Target, a histidine kinase dimerization/phospho-acceptor domain-containing protein from Enterobacteriaceae: DVTTMNPAAEVITGYQRHELAGQPYSMLFDNTQFYSPVLDTLEHGTEHVALEISFPGRDRTIELSVTTSRIHNTHGEMIGALVIFSDLTARKETQRRMAQAERLATLGELMAGVAHEVRNPLTATRGYVQILRQQTSDPIHQEYLSVVLKEIDSINKVIQQLLEFSRPRHSQWQQ

Starting design, a 64-residue minibinder: QEFRFILPYDYRRLTRQVRRIVRRLGNDENVYVVVFLPGPDGEPPYPYPVVFYDVRDLEREEER

Predicted complex (target, then binder):
């Protein structure tokens, strides 16, 4: 028995070979997104390349890349259609994960630059506020200036936390 | 019905066509083939599709 379906084909469609025995072919081809390009090739000779469609598998919808081509006999007459397809689910998930990782890396680089640019004027501001606090004898003004220094230090703490977030060490990626 | 016995024409020509298309697509994993041929009476809408699992399965049939 050489004509059994590949186990991978059974996983993709959600049907086992024995579930199709005695069933009309329309059970497999009820999806017009799959059948329409095949019919177009059969009727008009139009070929499709890497057409993305949604296939309603038994348990879930499957994203497929479908390519159709004509089959000719030795006299150049078209006698059928060839359909090549593959499951796009894993490739799309990998592409999504890679794009997210790239976005996070870019954000980390930008945050490090922003942190340095913000820290510089905060350092200058802190210095002038310290000078003013040393020069005033008014206890109310000294209290105000001490609150300002506390807030500047809080901003620097937030900046430091952003730097730690944006540059994790290597070898911590698992999954 | 055995899918291998439904191909009444040049199997080697089909195999070469499949390989050409797969190379153009650049993806050689999880690639499957279905062939649509006219039914026994030559009338639509009853084609007898043949499912190939991957290119290596076509090569084994070519050697016969």
């Amino acid at each position: 028995d050489v004509t059994t379906m590949n186990p991978a084909a059974e996983v993709i469609t959600g049907y086992q070979r024995h579930e199709l025995a005695g069933q009309p072919y329309s059970m497999l081809f009820d999806n017009t997104q799959f059948y329409s390009p095949v019919l177009d090739t059969l009727e008009h000779g139009t070929e499709h390349v890497a057409l993305e469609i949604s296939f309603p598998g038994r348990d879930r919808t499957i994203e497929l890349s479908v390519t159709t081509s004509r089959i000719h006999n030795t006299h150049g007459e078209m006698i059928g259609a060839l359909v090549i397809f593959s499951d796009l689910t894993a490739r799309k998930e990998t592409q999504r994960r890679m794009a997210q990782a790239e976005r996070l890396a870019t954000l980390g680089e930008l945050m490090a630059g922003v942190a340095h640019e913000v820290r510089n004027p905060l350092t200058a501001t802190r210095g002038y506020v310290q000078i003013l606090r040393q020069q005033t004898s008014d206890p109310i003004h000294q209290e105000y200036l001490s609150v300002v220094l506390k807030e500047i230090d809080s901003i620097n703490k937030v900046i430091q936390q952003l730097l730690e977030f944006s540059r994790p060490r290597h070898s911590q990626w698992q999954q | 019905q055995e899918f291998r016995f439904i191909l009444p024409y040049d199997y080697r020509r089909l195999t070469r066509q499949v390989r050409r298309i797969v190379r153009r697509l650049g993806n050689d994993e999880n690639v499957y083939v279905v062939v649509f041929l006219p039914g026994p009476d030559g009338e639509p809408p009853y084609p007898y599709p043949v499912v190939f699992y991957d290119v290596r399965d076509l090569e084994r049939e070519e050697e016969r």

The site centered on a largely hydrophobic target strand, A81 to F85. The binder's first strand paired with it through backbone hydrogen bonds, while its helix covered target I71, L82 and I84. All structures and outcomes here were computed, and none was measured.

## Round 1

F to L at position 3 with I to L at position 21 was predicted to lower affinity. Binder F3 had no steady contact, whereas I21 rested on target I84. The variant could not be placed confidently, leaving the cause unclear, and both mutations were dropped.

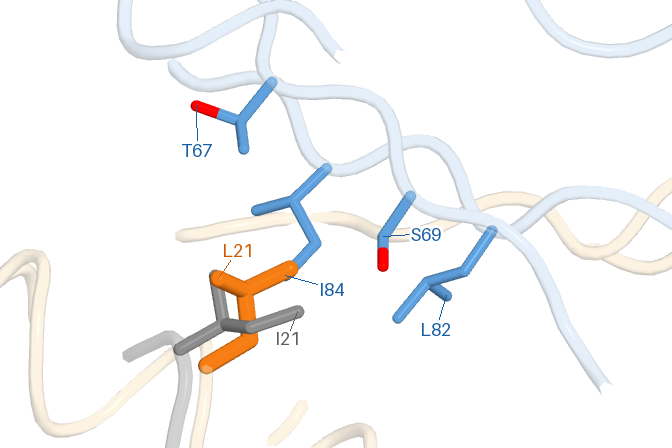
I to L at position 21 near target L82 and I84, with the old side chain gray, the new one orange and target residues blue. Dashes in these pictures mark polar contacts in a single prediction; only those that persist from model to model count as bonds in the text.

## Round 2

Applied to the working design, Y to L at position 9, I to H at position 21 and F to M at position 36 disfavored predicted binding. The original residues had covered hydrophobic target side chains: Y9 on I71 and I79, I21 on I84, and F36 on V38 and V83. Polar histidine may have suited that surface poorly, but no reliable pose emerged.

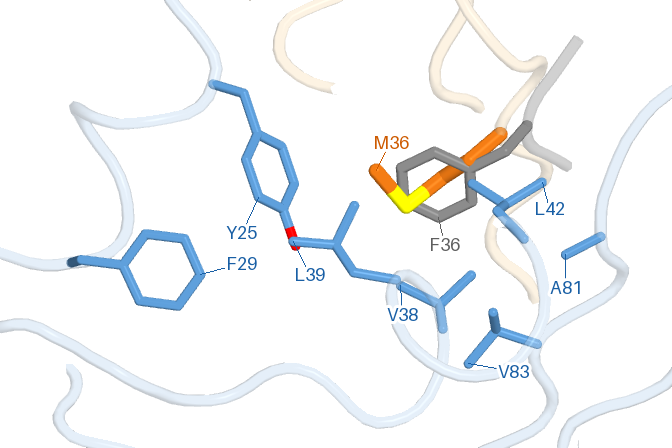
F to M at position 36 near target V38 and V83.

## Round 3

What Y to K at position 53 did to predicted binding was strengthen it greatly. The tyrosine had only grazed target N6, and the lysine made no steady contact. The binder shifted: its V18 gained target I84, its V31 gained S86, and its Y32 traded A8 and I12 for Y25. The benefit was therefore probably indirect. K53 entered the working design.

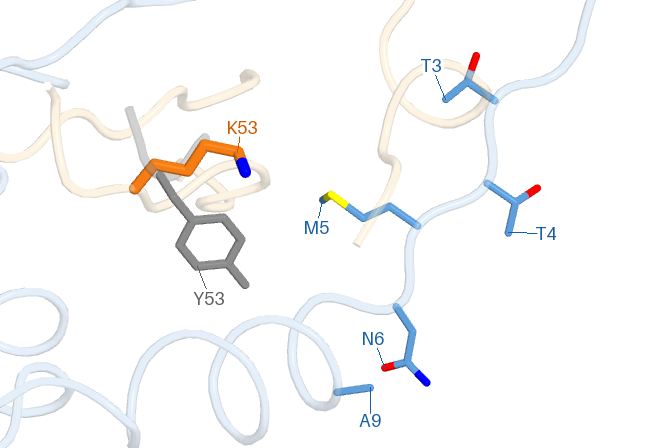
Y to K at position 53 near target M5 and N6.

## Round 4

I to M at position 21, F to V at position 36 and V to M at position 50 probably impaired binding, by the prediction. Binder M21 kept target I84 but exchanged T67 for S69. F36 had touched target F29, F34, Y35, V38 and V83, of which the smaller valine kept only V38. Position 50 had no steady contact either way. No single mutation could be blamed.

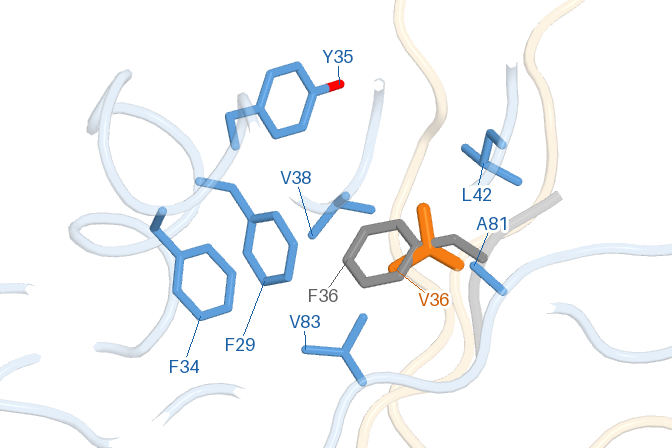
F to V at position 36 near target F29, Y35 and V38.

## Round 5

Modeling suggested that, with I to V at position 21 and V to Q at position 33, the binder lost much affinity. Binder I21 had lain against target T67 and I84, and V33 against L82. A shorter side chain and a polar amide may have covered this greasy patch poorly, though the variant's pose was too uncertain to tell.

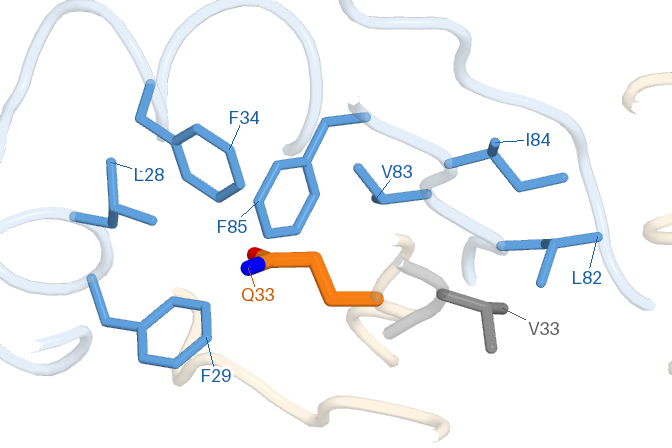
V to Q at position 33 near target L82 and I84, with the variant laid onto the earlier design's pose.

## Round 6

V to A at position 34 with F to A at position 36 rendered the binder about equally potent in predicted binding. The pose shifted, binder A34 lost target F85, and A36 lost all the ring's packing. Both kept their backbone hydrogen bonds, to target V83 and A81 respectively, suggesting that strand pairing mattered more here than side-chain bulk. The working design stayed unchanged.

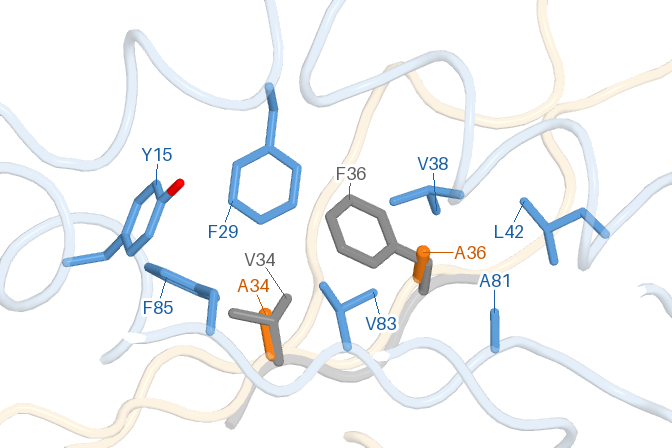
V to A at position 34 and F to A at position 36 near target F29, V38 and V83.

## Round 7

With P to L at position 38 and D to P at position 54, predicted affinity rose. Binder P38 had barely reached the target. Leucine packed against target L42 and I79 and formed a backbone hydrogen bond with I79, plausibly extending the strand pairing, since it has the amide hydrogen that proline lacks. Position 54 made no steady contact, although its contribution was not isolated. Both mutations were carried forward.

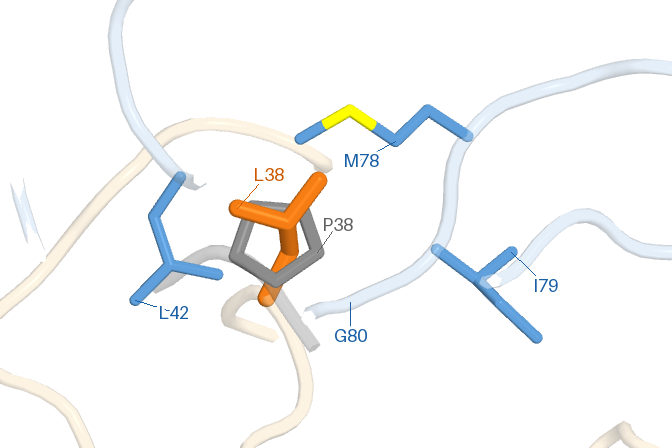
P to L at position 38 near target L42 and I79.

## Round 8

Applied together, I to M at position 21, Y to V at position 32 and L to R at position 38 strongly disfavored predicted binding. Binder M21 added contacts, but V32 lost target Y25 and met A8 and A9 instead. Binder R38 kept the backbone bond to target I79 while exchanging L42 for M78. The pose shifted, and either the missing ring or a charge beside hydrophobic residues could have contributed.

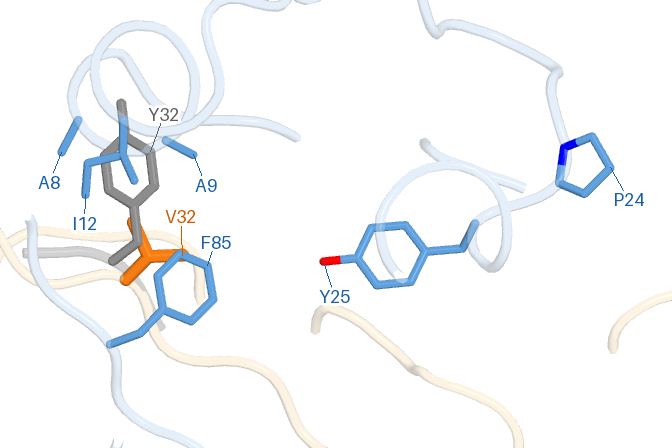
Y to V at position 32 near target A8, A9 and Y25.

## Round 9

Y to I at position 32 with L to V at position 37 greatly weakened predicted binding. Position 37 only brushed target I79 and G80, before and after. Binder I32 kept target F85 but left Y25 for A8, A9 and I12, and in the shifted pose binder F52 lost target Y15 and L20. A branched aliphatic residue seemed a poor substitute for the ring beside target Y25.

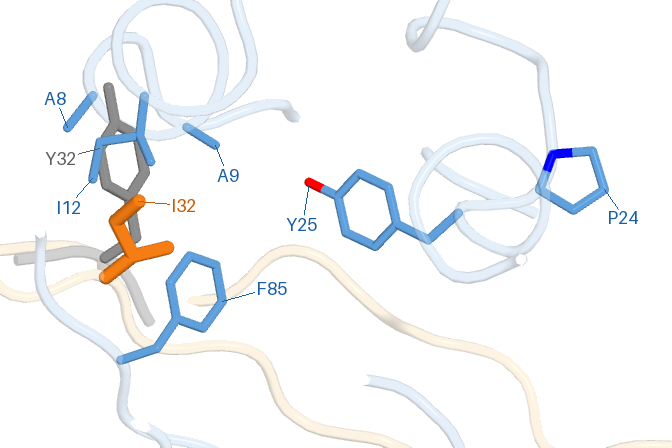
Y to I at position 32 near target I12, Y25 and F85.

## Round 10

F to A at position 36 with F to I at position 52 was expected to impair binding. Binder A36 retained only its backbone bond. F52 had nestled among target Y15, L20, Q23, F29 and F85, whereas isoleucine reached only F29 in a shifted pose. Since A36 had been tolerated in round 6, albeit in a different background, losing the ring at 52 was the likelier cause.

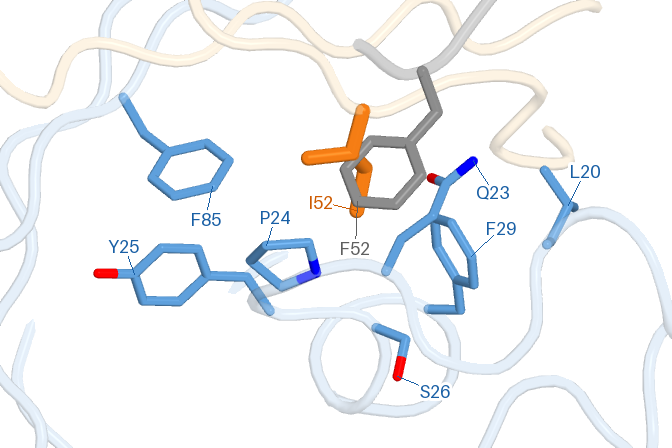
F to I at position 52 near target L20, F29 and F85.

## Round 11

Modeling suggested a large loss of affinity upon Y to R at position 32, V to I at position 50 and F to L at position 52. Binder R32 still lay against target Y25 and F85, even adding a hydrogen bond to Y25. However, the pose moved, position 50 lost target G14, and L52 held no steady contact. This again suggested that the partly aromatic pocket suited a broad ring at 52.

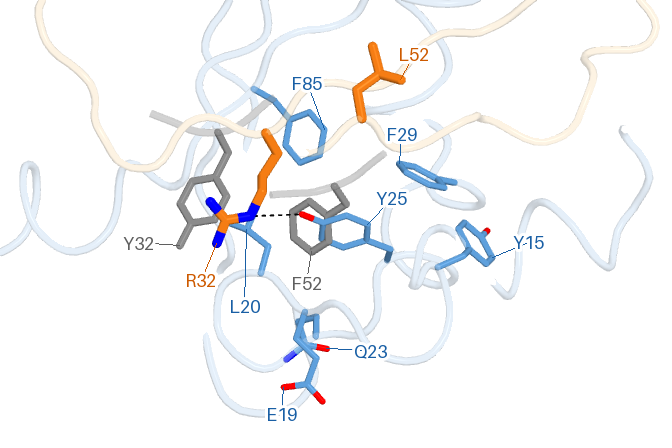
Y to R at position 32 and F to L at position 52 near target L20, Y25 and F85.

## Round 12

Y to F at position 9, R to E at position 13 and V to Y at position 31 rendered the binder more potent in predicted binding. Binder F9 added target I79 to the I71 contact. R13 had skimmed target H72 to T74, and glutamate made no steady contact. Binder Y31 lay on target I84 and S86, which valine had scarcely reached. Better coverage by the two rings may explain the gain. All three mutations joined the working design.

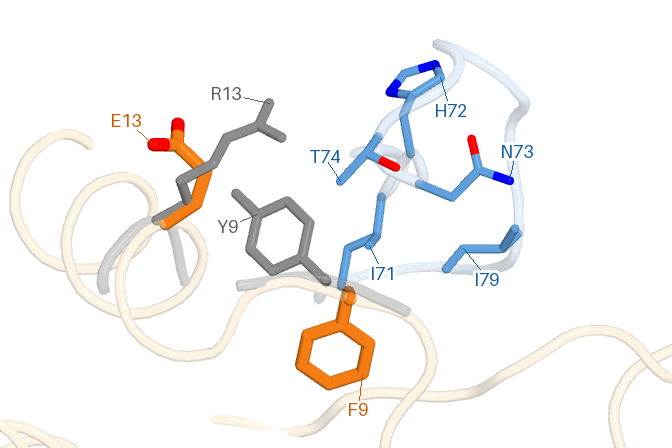
Y to F at position 9 and R to E at position 13 near target I71, N73 and I79.

## Round 13

With F to I at position 3, Y to H at position 31 and V to A at position 34, predicted affinity held roughly steady. Position 3 remained out of steady contact, and the ring of binder H31 preserved packing on target I84 and S86. Binder A34 lost target F29 and F85 as the pose shifted, but kept its backbone bond to V83, echoing round 6. None was retained.

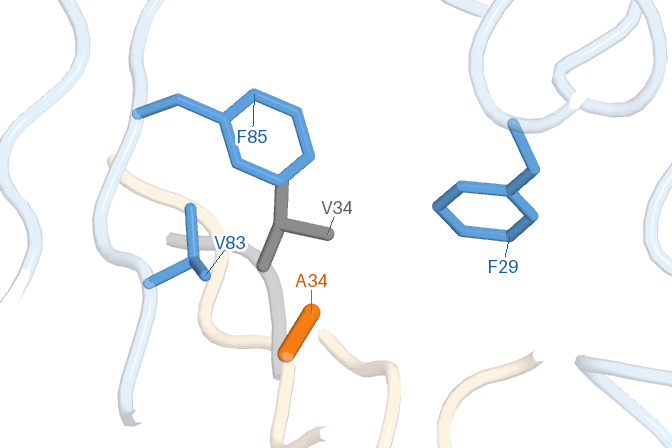
V to A at position 34 near target F29, V83 and F85.

## Round 14

Applied to the working design, Y to Q at position 31 and P to L at position 47 disfavored predicted binding. Binder Q31 still touched target I84 and S86. P47's backbone hydrogen bond to target Y35 gave way to leucine packing on L42. As the binder moved, its F9 lost target I71, its L14 lost L82, and its Q17 swapped a hydrogen bond to S69 for one to the H72 backbone. The rigid proline may have helped hold the pose.

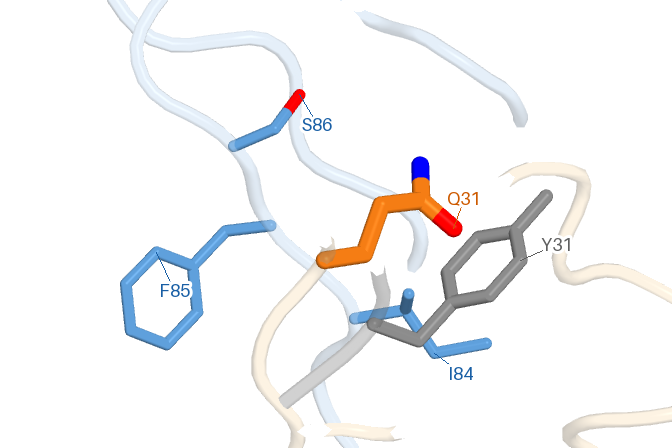
Y to Q at position 31 near target I84 and S86, with the old binder laid onto the new pose.

## Round 15

F to L at position 5 left predicted binding about as it was. Binder F5 had grazed target V11, I12 and Q16, while leucine leaned on V2. The position seemed peripheral, and the mutation was not kept.

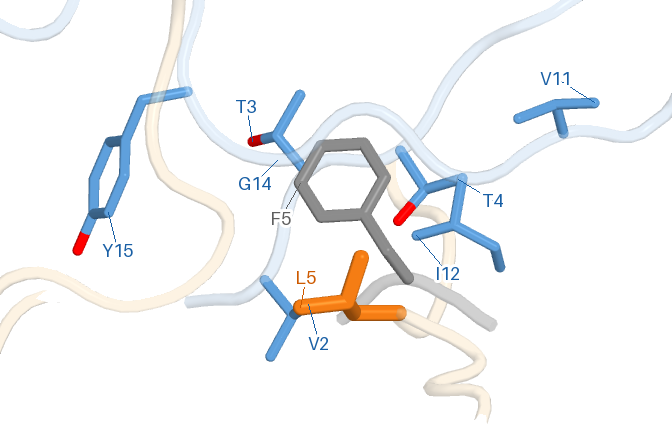
F to L at position 5 near target V2, V11 and I12.

## Round 16

F to L at position 9 with Y to N at position 32 probably impaired binding, according to the model. Binder L9 kept target I71 but lost I79, and N32 kept target F85 but lost Y25. Binder F52 also lost target L20 and Q23. Either missing ring could have been responsible.

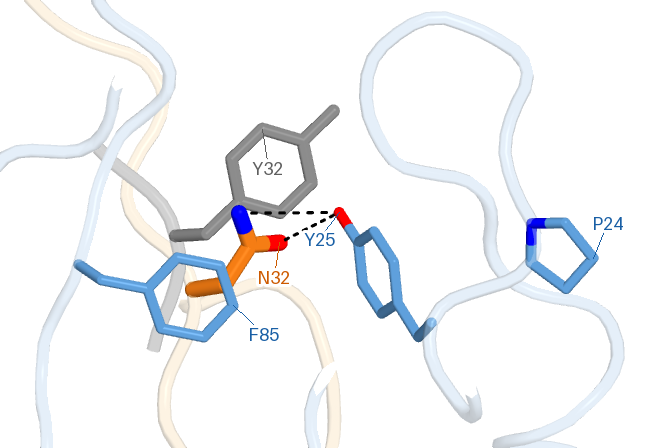
Y to N at position 32 near target Y25 and F85.

## The final design

The best design came from round 12: QEFRFILPFDYRELTRQVRRIVRRLGNDENYYVVVFLLGPDGEPPYPYPVVFKPVRDLEREEER

It carried F9, E13, Y31, L38, K53 and P54. Its interface was modeled confidently, and its predicted binding far exceeded that of the starting design.

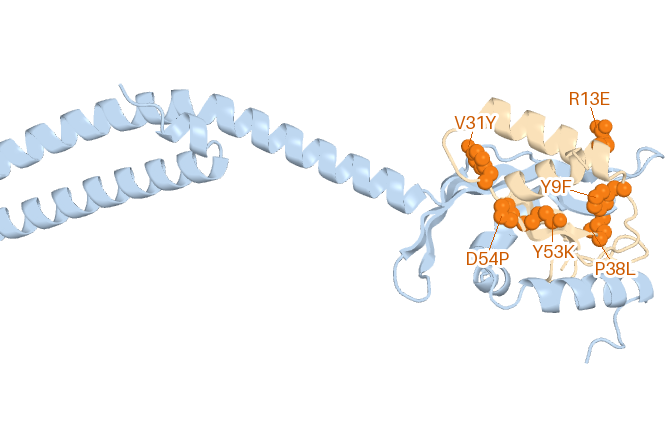
The final complex, with the target pale blue, the binder pale orange and side chains that differ from the start as orange spheres.

The predictions favored a binder paired through its backbone at positions 32, 34, 36 and 38 with target F85, V83, A81 and I79. Alanine was tolerated at 34 and, in one combination, at 36. The favored side chains were aromatic at 32 beside target Y25 and at 52 against L20, F29 and F85, with leucine at 38 against L42. Rings at 9 and 31 covered target I79 and I84, and lysine was strongly preferred to tyrosine at 53 despite making no steady contact.

The predictions argued against replacing binder Y32, F52, I21 or P47, and against glutamine at 33 or arginine at 38. Each of those changes came with other mutations, so their individual costs remained inferences.